Interviewer: The target is an HTH iclR-type domain-containing protein from Zavarzinia, possibly just one domain of it.

Target sequence: MVTRSEEMDNSRLFTIHFLRFFLRASRQMTEAFDGDMEMAIIAQAVAISTVEALLRENNFKEEFRSLDAIVGTERQRGCNALSISQATGLPRETVRRKMLRLVEMDILIRRGKGDFIIRPGVVQGPIYRALYQDIAVMAARMFGDCLDDGIFNLVGKTST

Starting minibinder sequence: MTPEERAIDLALSAIETSEGMSEEEKRADLEQVGRELVEILGPELGSRFHARFAEYLAENPDVEVEAAHPELLRIMRELQ

Designer: All structures and binding changes here are computed predictions, not experimental observations.

Interviewer: The first step is M1P. What does the binder's methionine touch, and how does proline compare?

Designer: M1, just ahead of the binder's first helix, rests against the target's R97. The edit is predicted to boost binding and becomes the running best. Proline keeps that contact. Along the helix, binder R6 meets target E93, binder D9 and L12 engage target R96, and binder L10 leaves E93. A more rigid end may help seat the helix.

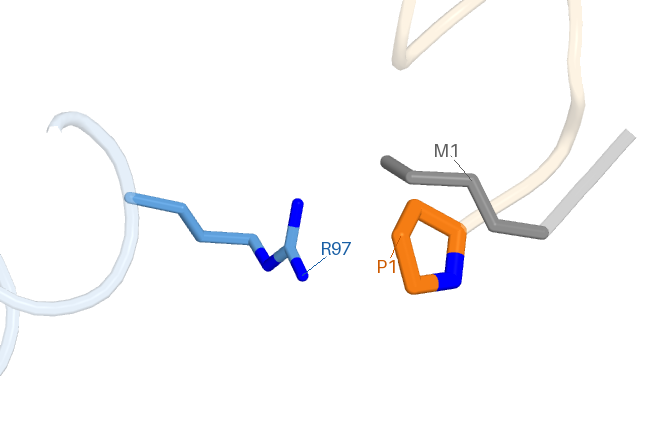
M1P beside target R97, with the old side chain in gray, the new one in orange and target residues in blue. Only one of the repeated predictions is pictured each time, with dashes for its possible hydrogen bonds; the discussion ignores those that don't recur across predictions.

Interviewer: What about D9Q, in that first helix?

Designer: Binder D9 lies against target E93 and forms a salt bridge with R96. Predicted affinity decreases, so aspartate stays. Glutamine still touches E93 and hydrogen-bonds to R96, but a neutral amide probably cannot replace the attraction between opposite charges.

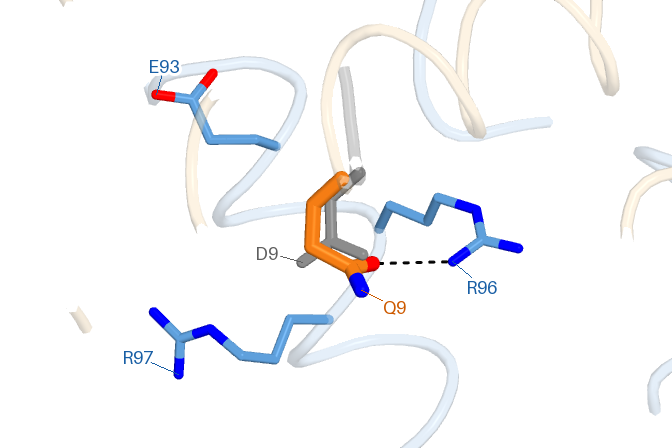
D9Q with target E93, R96 and R97.

Interviewer: Further along the helix, what does T17W do?

Designer: Binder T17 contacts target N80 and L82 and hydrogen-bonds to R92. The variant ranks about level with the running best and is not kept. Tryptophan only grazes N80 and R92. Meanwhile, binder M21 reaches L82, binder E16 and V63 gain backbone hydrogen bonds with N80 and K113, and binder E64 loses a salt bridge to K113. These gains and losses may cancel.

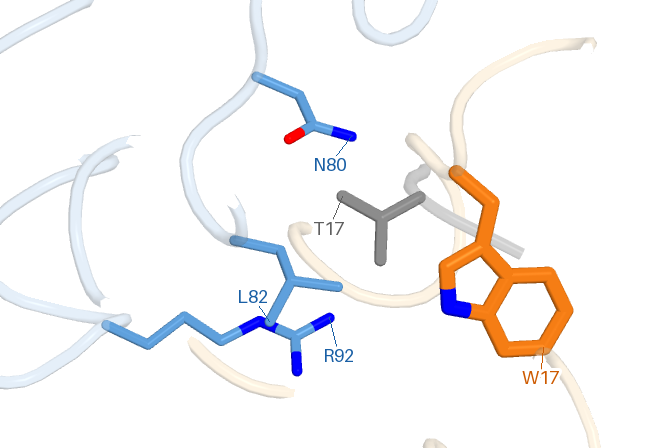
T17W with target N80, L82 and R92.

Interviewer: And next door, E16Y?

Designer: Binder E16 forms salt bridges with target R96 and R110 and leans on K113. Tyrosine ranks far lower, and we keep glutamate. The variant cannot be placed reliably on the target, so it has no contacts to interpret. I infer that this cluster of positive side chains needs a negative partner.

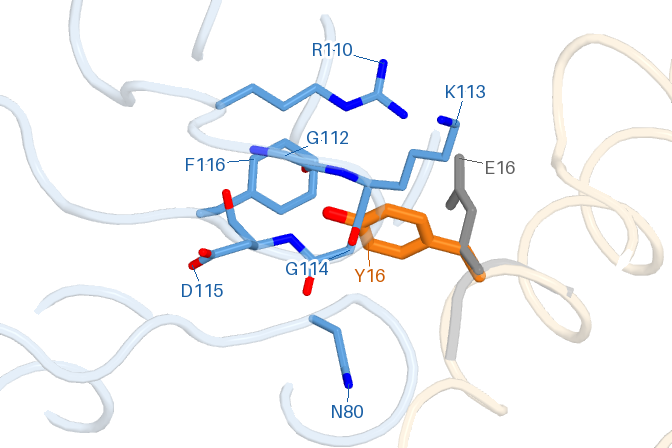
E16Y laid onto the earlier design's pose, with target residues including R110, K113 and F116.

Interviewer: How does T17Y fare?

Designer: It replaces the binder threonine that touches target N80 and L82 and hydrogen-bonds to R92. Predicted affinity decreases sharply, and the edit is dropped. No trustworthy arrangement of the complex emerges. Since the larger tryptophan is tolerated, bulk alone is not the reason, and the contacts leave the difference unexplained.

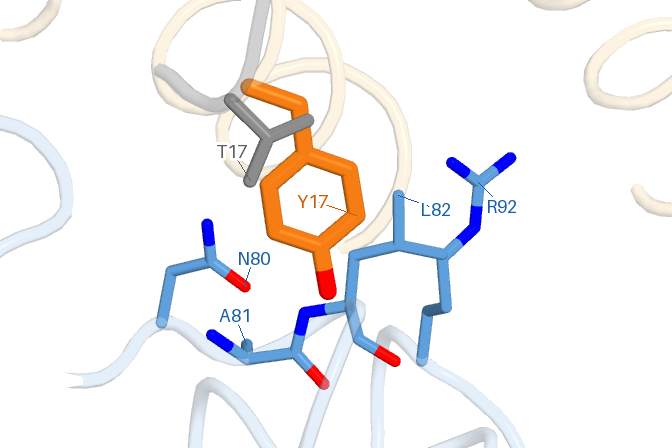
T17Y with target N80, A81, L82 and R92.

Interviewer: What happens with a small polar residue, as in E16S?

Designer: This takes out the binder glutamate that bridges target R96 and R110. It is predicted to diminish binding greatly, so E16 stays. The binding position is again uncertain. A small side chain and a large one now give the same result, which points to the missing carboxylate as the likely cause.

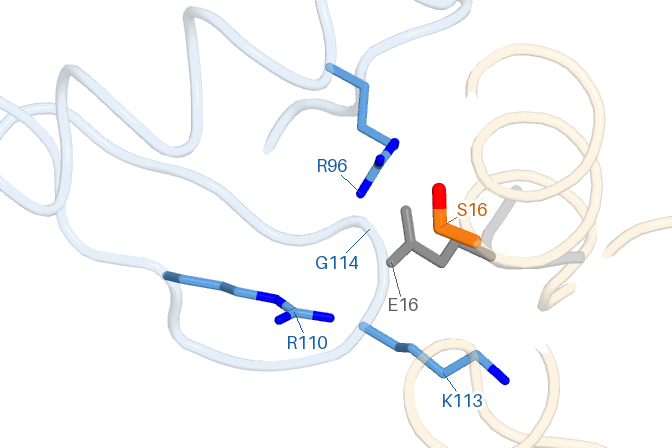
E16S with target R96, R110, K113 and G114.

Interviewer: Next is S13R, about a helical turn earlier. What is the serine doing?

Designer: Binder S13 sits against target R92, with hydrogen bonds that include one involving backbone. Arginine ranks far below the running best and is set aside. The prediction settles on no dependable complex. A long, positive side chain would plausibly crowd this close approach and be repelled by R92 and R96.

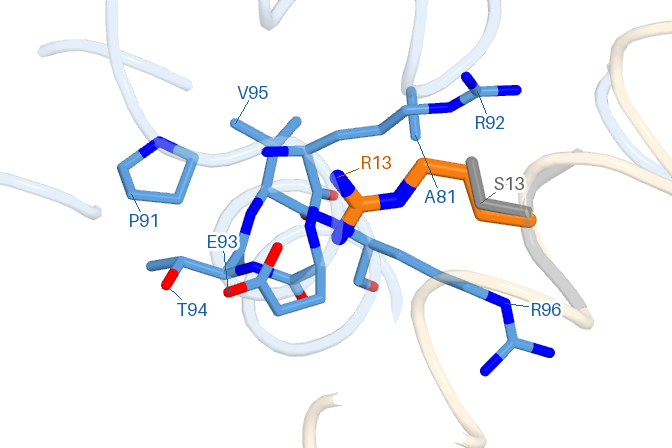
S13R laid onto the earlier design's pose, with target A81 and the stretch from P91 to R96.

Interviewer: Back at position 9, what about D9T?

Designer: The binder's aspartate touches target E93 and pairs with R96. With threonine, predicted affinity decreases steeply, so it is not adopted. There is no reliable model of the bound state. Like glutamine, threonine removes the charge. It is also too short to copy glutamine's hydrogen bond easily and less comfortable in a helix, which may explain the larger drop.

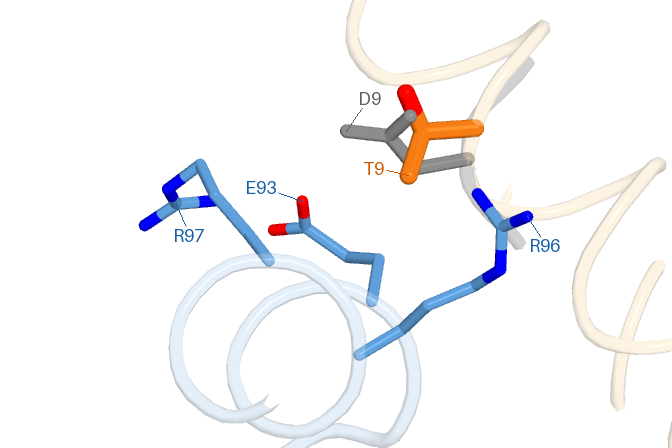
D9T with target E93, R96 and R97.

Interviewer: And S13A?

Designer: It removes the hydroxyl from the binder serine that hydrogen-bonds to target R92. The edit is predicted to boost binding and joins M1P in the running best. Alanine nestles against R92 and R96, and binder T17 now touches target A81. Some contacts go: binder R6 with E93, L10 with R92, and D9's salt bridge with R96. Given the arginine result, a compact, helix-favoring side chain seems to matter more here than hydrogen bonding.

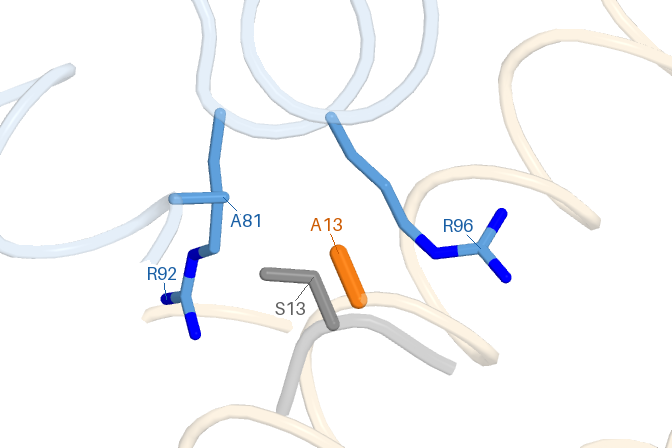
S13A with target A81, R92 and R96.

Interviewer: What does reversing a charge with D9R do?

Designer: In the running best, binder D9 now forms its salt bridge with target R97. The variant ranks much lower, and D9 remains. Its placement on the target is unresolved. Arginine would bring positive charge close to R96 and R97, and every substitution tried here fits a preference for an acid.

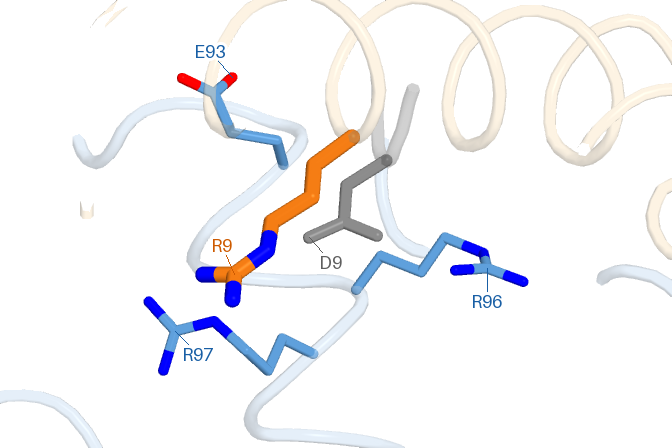
D9R with target E93, R96 and R97.

Interviewer: How about T17D?

Designer: Binder T17 currently touches target N80, A81 and L82 and hydrogen-bonds to R92. Predicted affinity increases greatly, and the running best becomes M1P/S13A/T17D. Aspartate keeps those neighbors, forms a salt bridge with R92, and hydrogen-bonds to the backbone of A81 and L82. Those residues begin a target helix, where exposed backbone NH groups typically welcome a carboxylate. Satisfying both the backbone and the arginine probably explains the gain. Binder R6 and L10 also regain E93 and R92, and binder E16 hydrogen-bonds to the backbone of target G114.

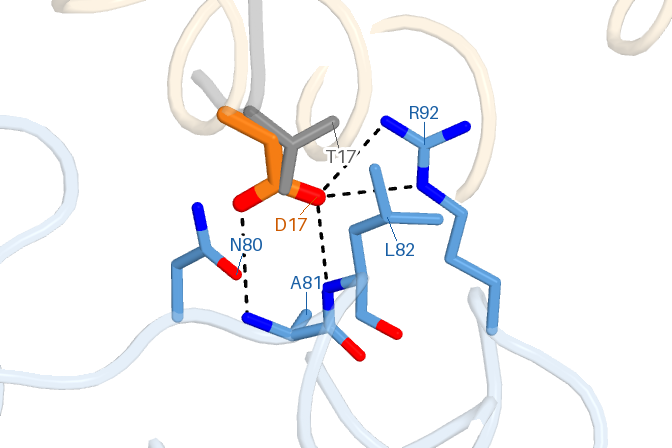
T17D with target N80, A81, L82 and R92.

Interviewer: From there, what does D17S do?

Designer: It replaces the binder aspartate that links target R92 with the backbone of A81 and L82. This is predicted to diminish binding substantially, so D17 is retained. Serine is left touching only L82. Binder E16 gains contact with R96 but loses G114 and F116, while binder E36 pairs with R92. Being small and polar is apparently no substitute for the carboxylate.

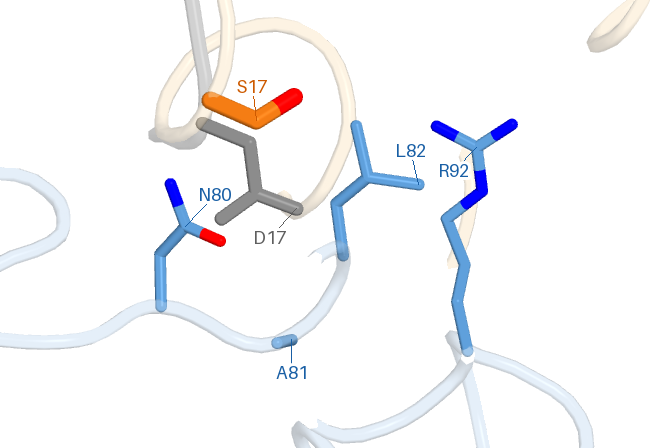
D17S with target N80, A81, L82 and R92.

Interviewer: In the binder's second helix, what about D29N?

Designer: Binder D29 also forms a salt bridge with target R92. Asparagine ranks far lower and is not carried forward. It offers R92 only a hydrogen bond, and binder E16 loses touch with target G114 and F116. New salt bridges, from binder E19 and E64 to K113 and from E36 to R92, do not compensate. Asparagine is nearly the same shape as aspartate, so charge is the likely difference.

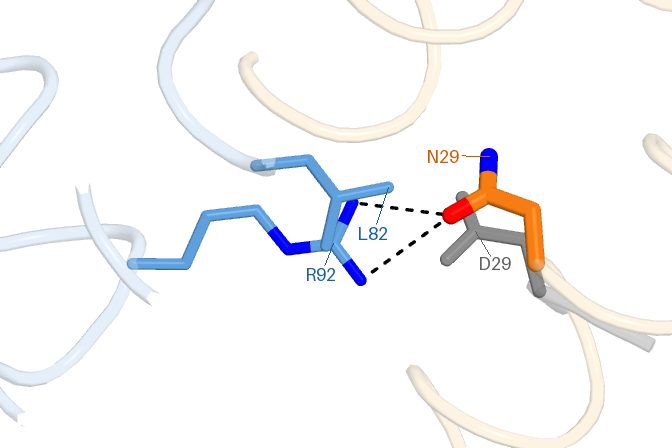
D29N with target L82 and R92.

Interviewer: What comes of I15T?

Designer: Binder I15, in the first helix, only brushes target K113. Predicted affinity is essentially unchanged, and isoleucine stays. Threonine makes similarly faint contact, and a new salt bridge from binder E19 to K113 brings no clear benefit. This position seems too peripheral for its polarity to matter much.

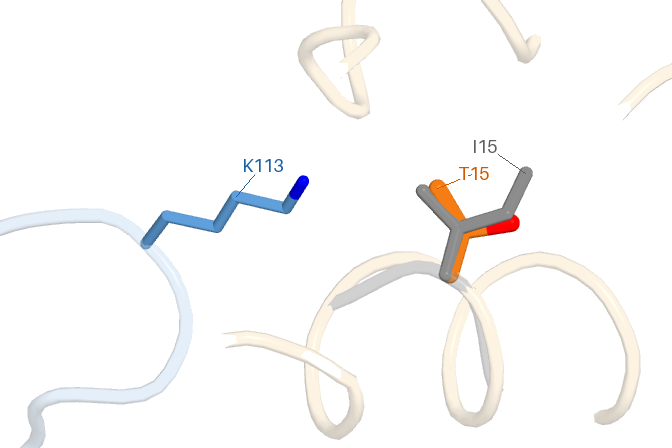
I15T with target K113.

Interviewer: And E4P, near the start of that helix?

Designer: Binder E4 has no persistent contact with the target. The variant ranks about the same, leaving the running best as it is. Proline does not engage the target either. It often disrupts helices but is usually tolerated in the first turn, which may be why it costs so little.

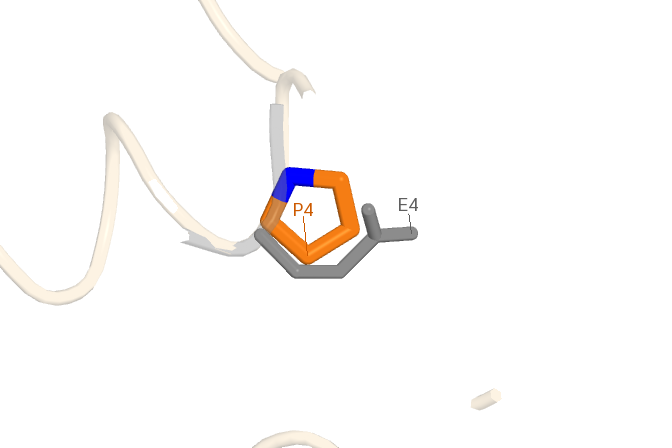
E4P, with no target residue near enough to be drawn.

Interviewer: What about V65T, in the binder's fourth helix?

Designer: Binder V65 makes only glancing contact with target R96. The edit has no appreciable effect on predicted binding and is not kept. Threonine skims R96 and R110. It resembles valine in shape, and its hydroxyl appears to find no firm partner on the target.

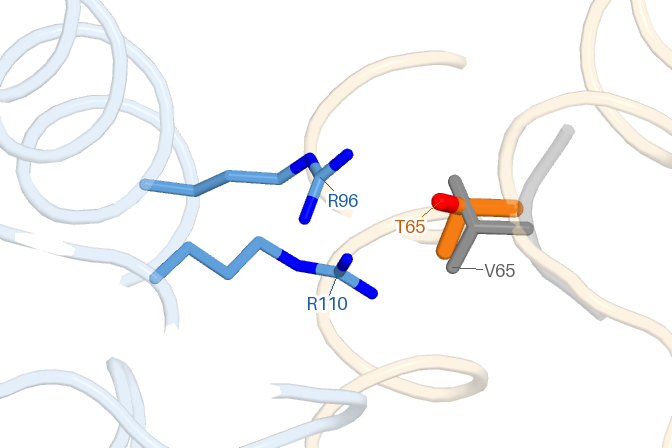
V65T with target R96 and R110.

Interviewer: How does A14I compare?

Designer: Binder A14, in the first helix, lies at the fringe of target R92. Predicted affinity holds about steady, so alanine stays. Isoleucine hardly reaches R92 either, suggesting that the extra bulk adds little useful contact. Binder E36 is no longer close to the like-charged target E93, but that brings no evident gain.

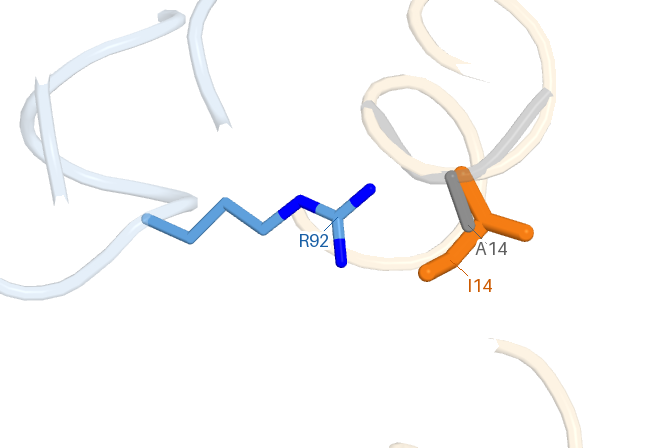
A14I with target R92.

Interviewer: Which design comes out best overall?

Designer: M1P/S13A/T17D, which ranks far higher than the starting design and has a confidently predicted interface.

Its sequence is: PTPEERAIDLALAAIEDSEGMSEEEKRADLEQVGRELVEILGPELGSRFHARFAEYLAENPDVEVEAAHPELLRIMRELQ

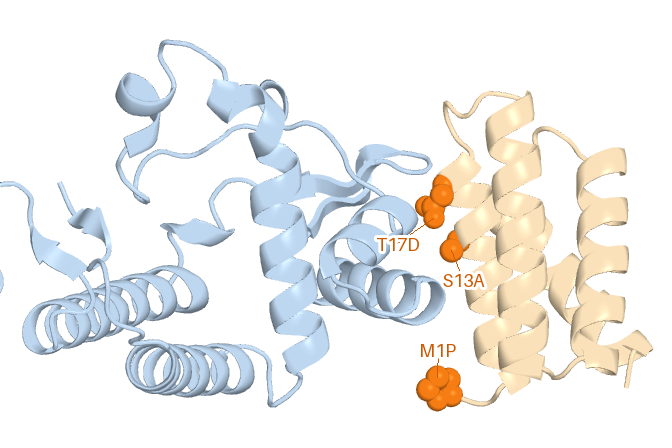
The whole final complex, with the target in pale blue, the binder in pale orange and side chains that differ from the start as orange spheres.

Interviewer: So what does this target want from a binder?

Designer: The predictions favor well-placed acids facing its arginines. Binder D17 pairs with target R92 and caps the backbone at A81 and L82, while binder D29 also engages R92. Binder E16 bridges target R96 and R110 and fits against K113, G114 and F116. Aspartate is also preferred at binder position 9, although its salt bridge shifts between models and is absent from the final one.

Between the acids, the predictions favor a small alanine at binder position 13, against target R96, and at the chain's start, a proline against R97. Binder positions 4, 14, 15 and 65 are indifferent to the edits tried. What they argue against is removing the charge at binder positions 9, 16, 17 or 29, placing arginine at 9 or 13, or putting tyrosine at 16 or 17. Extra salt bridges at the edge are not predicted to make up for losing a central one.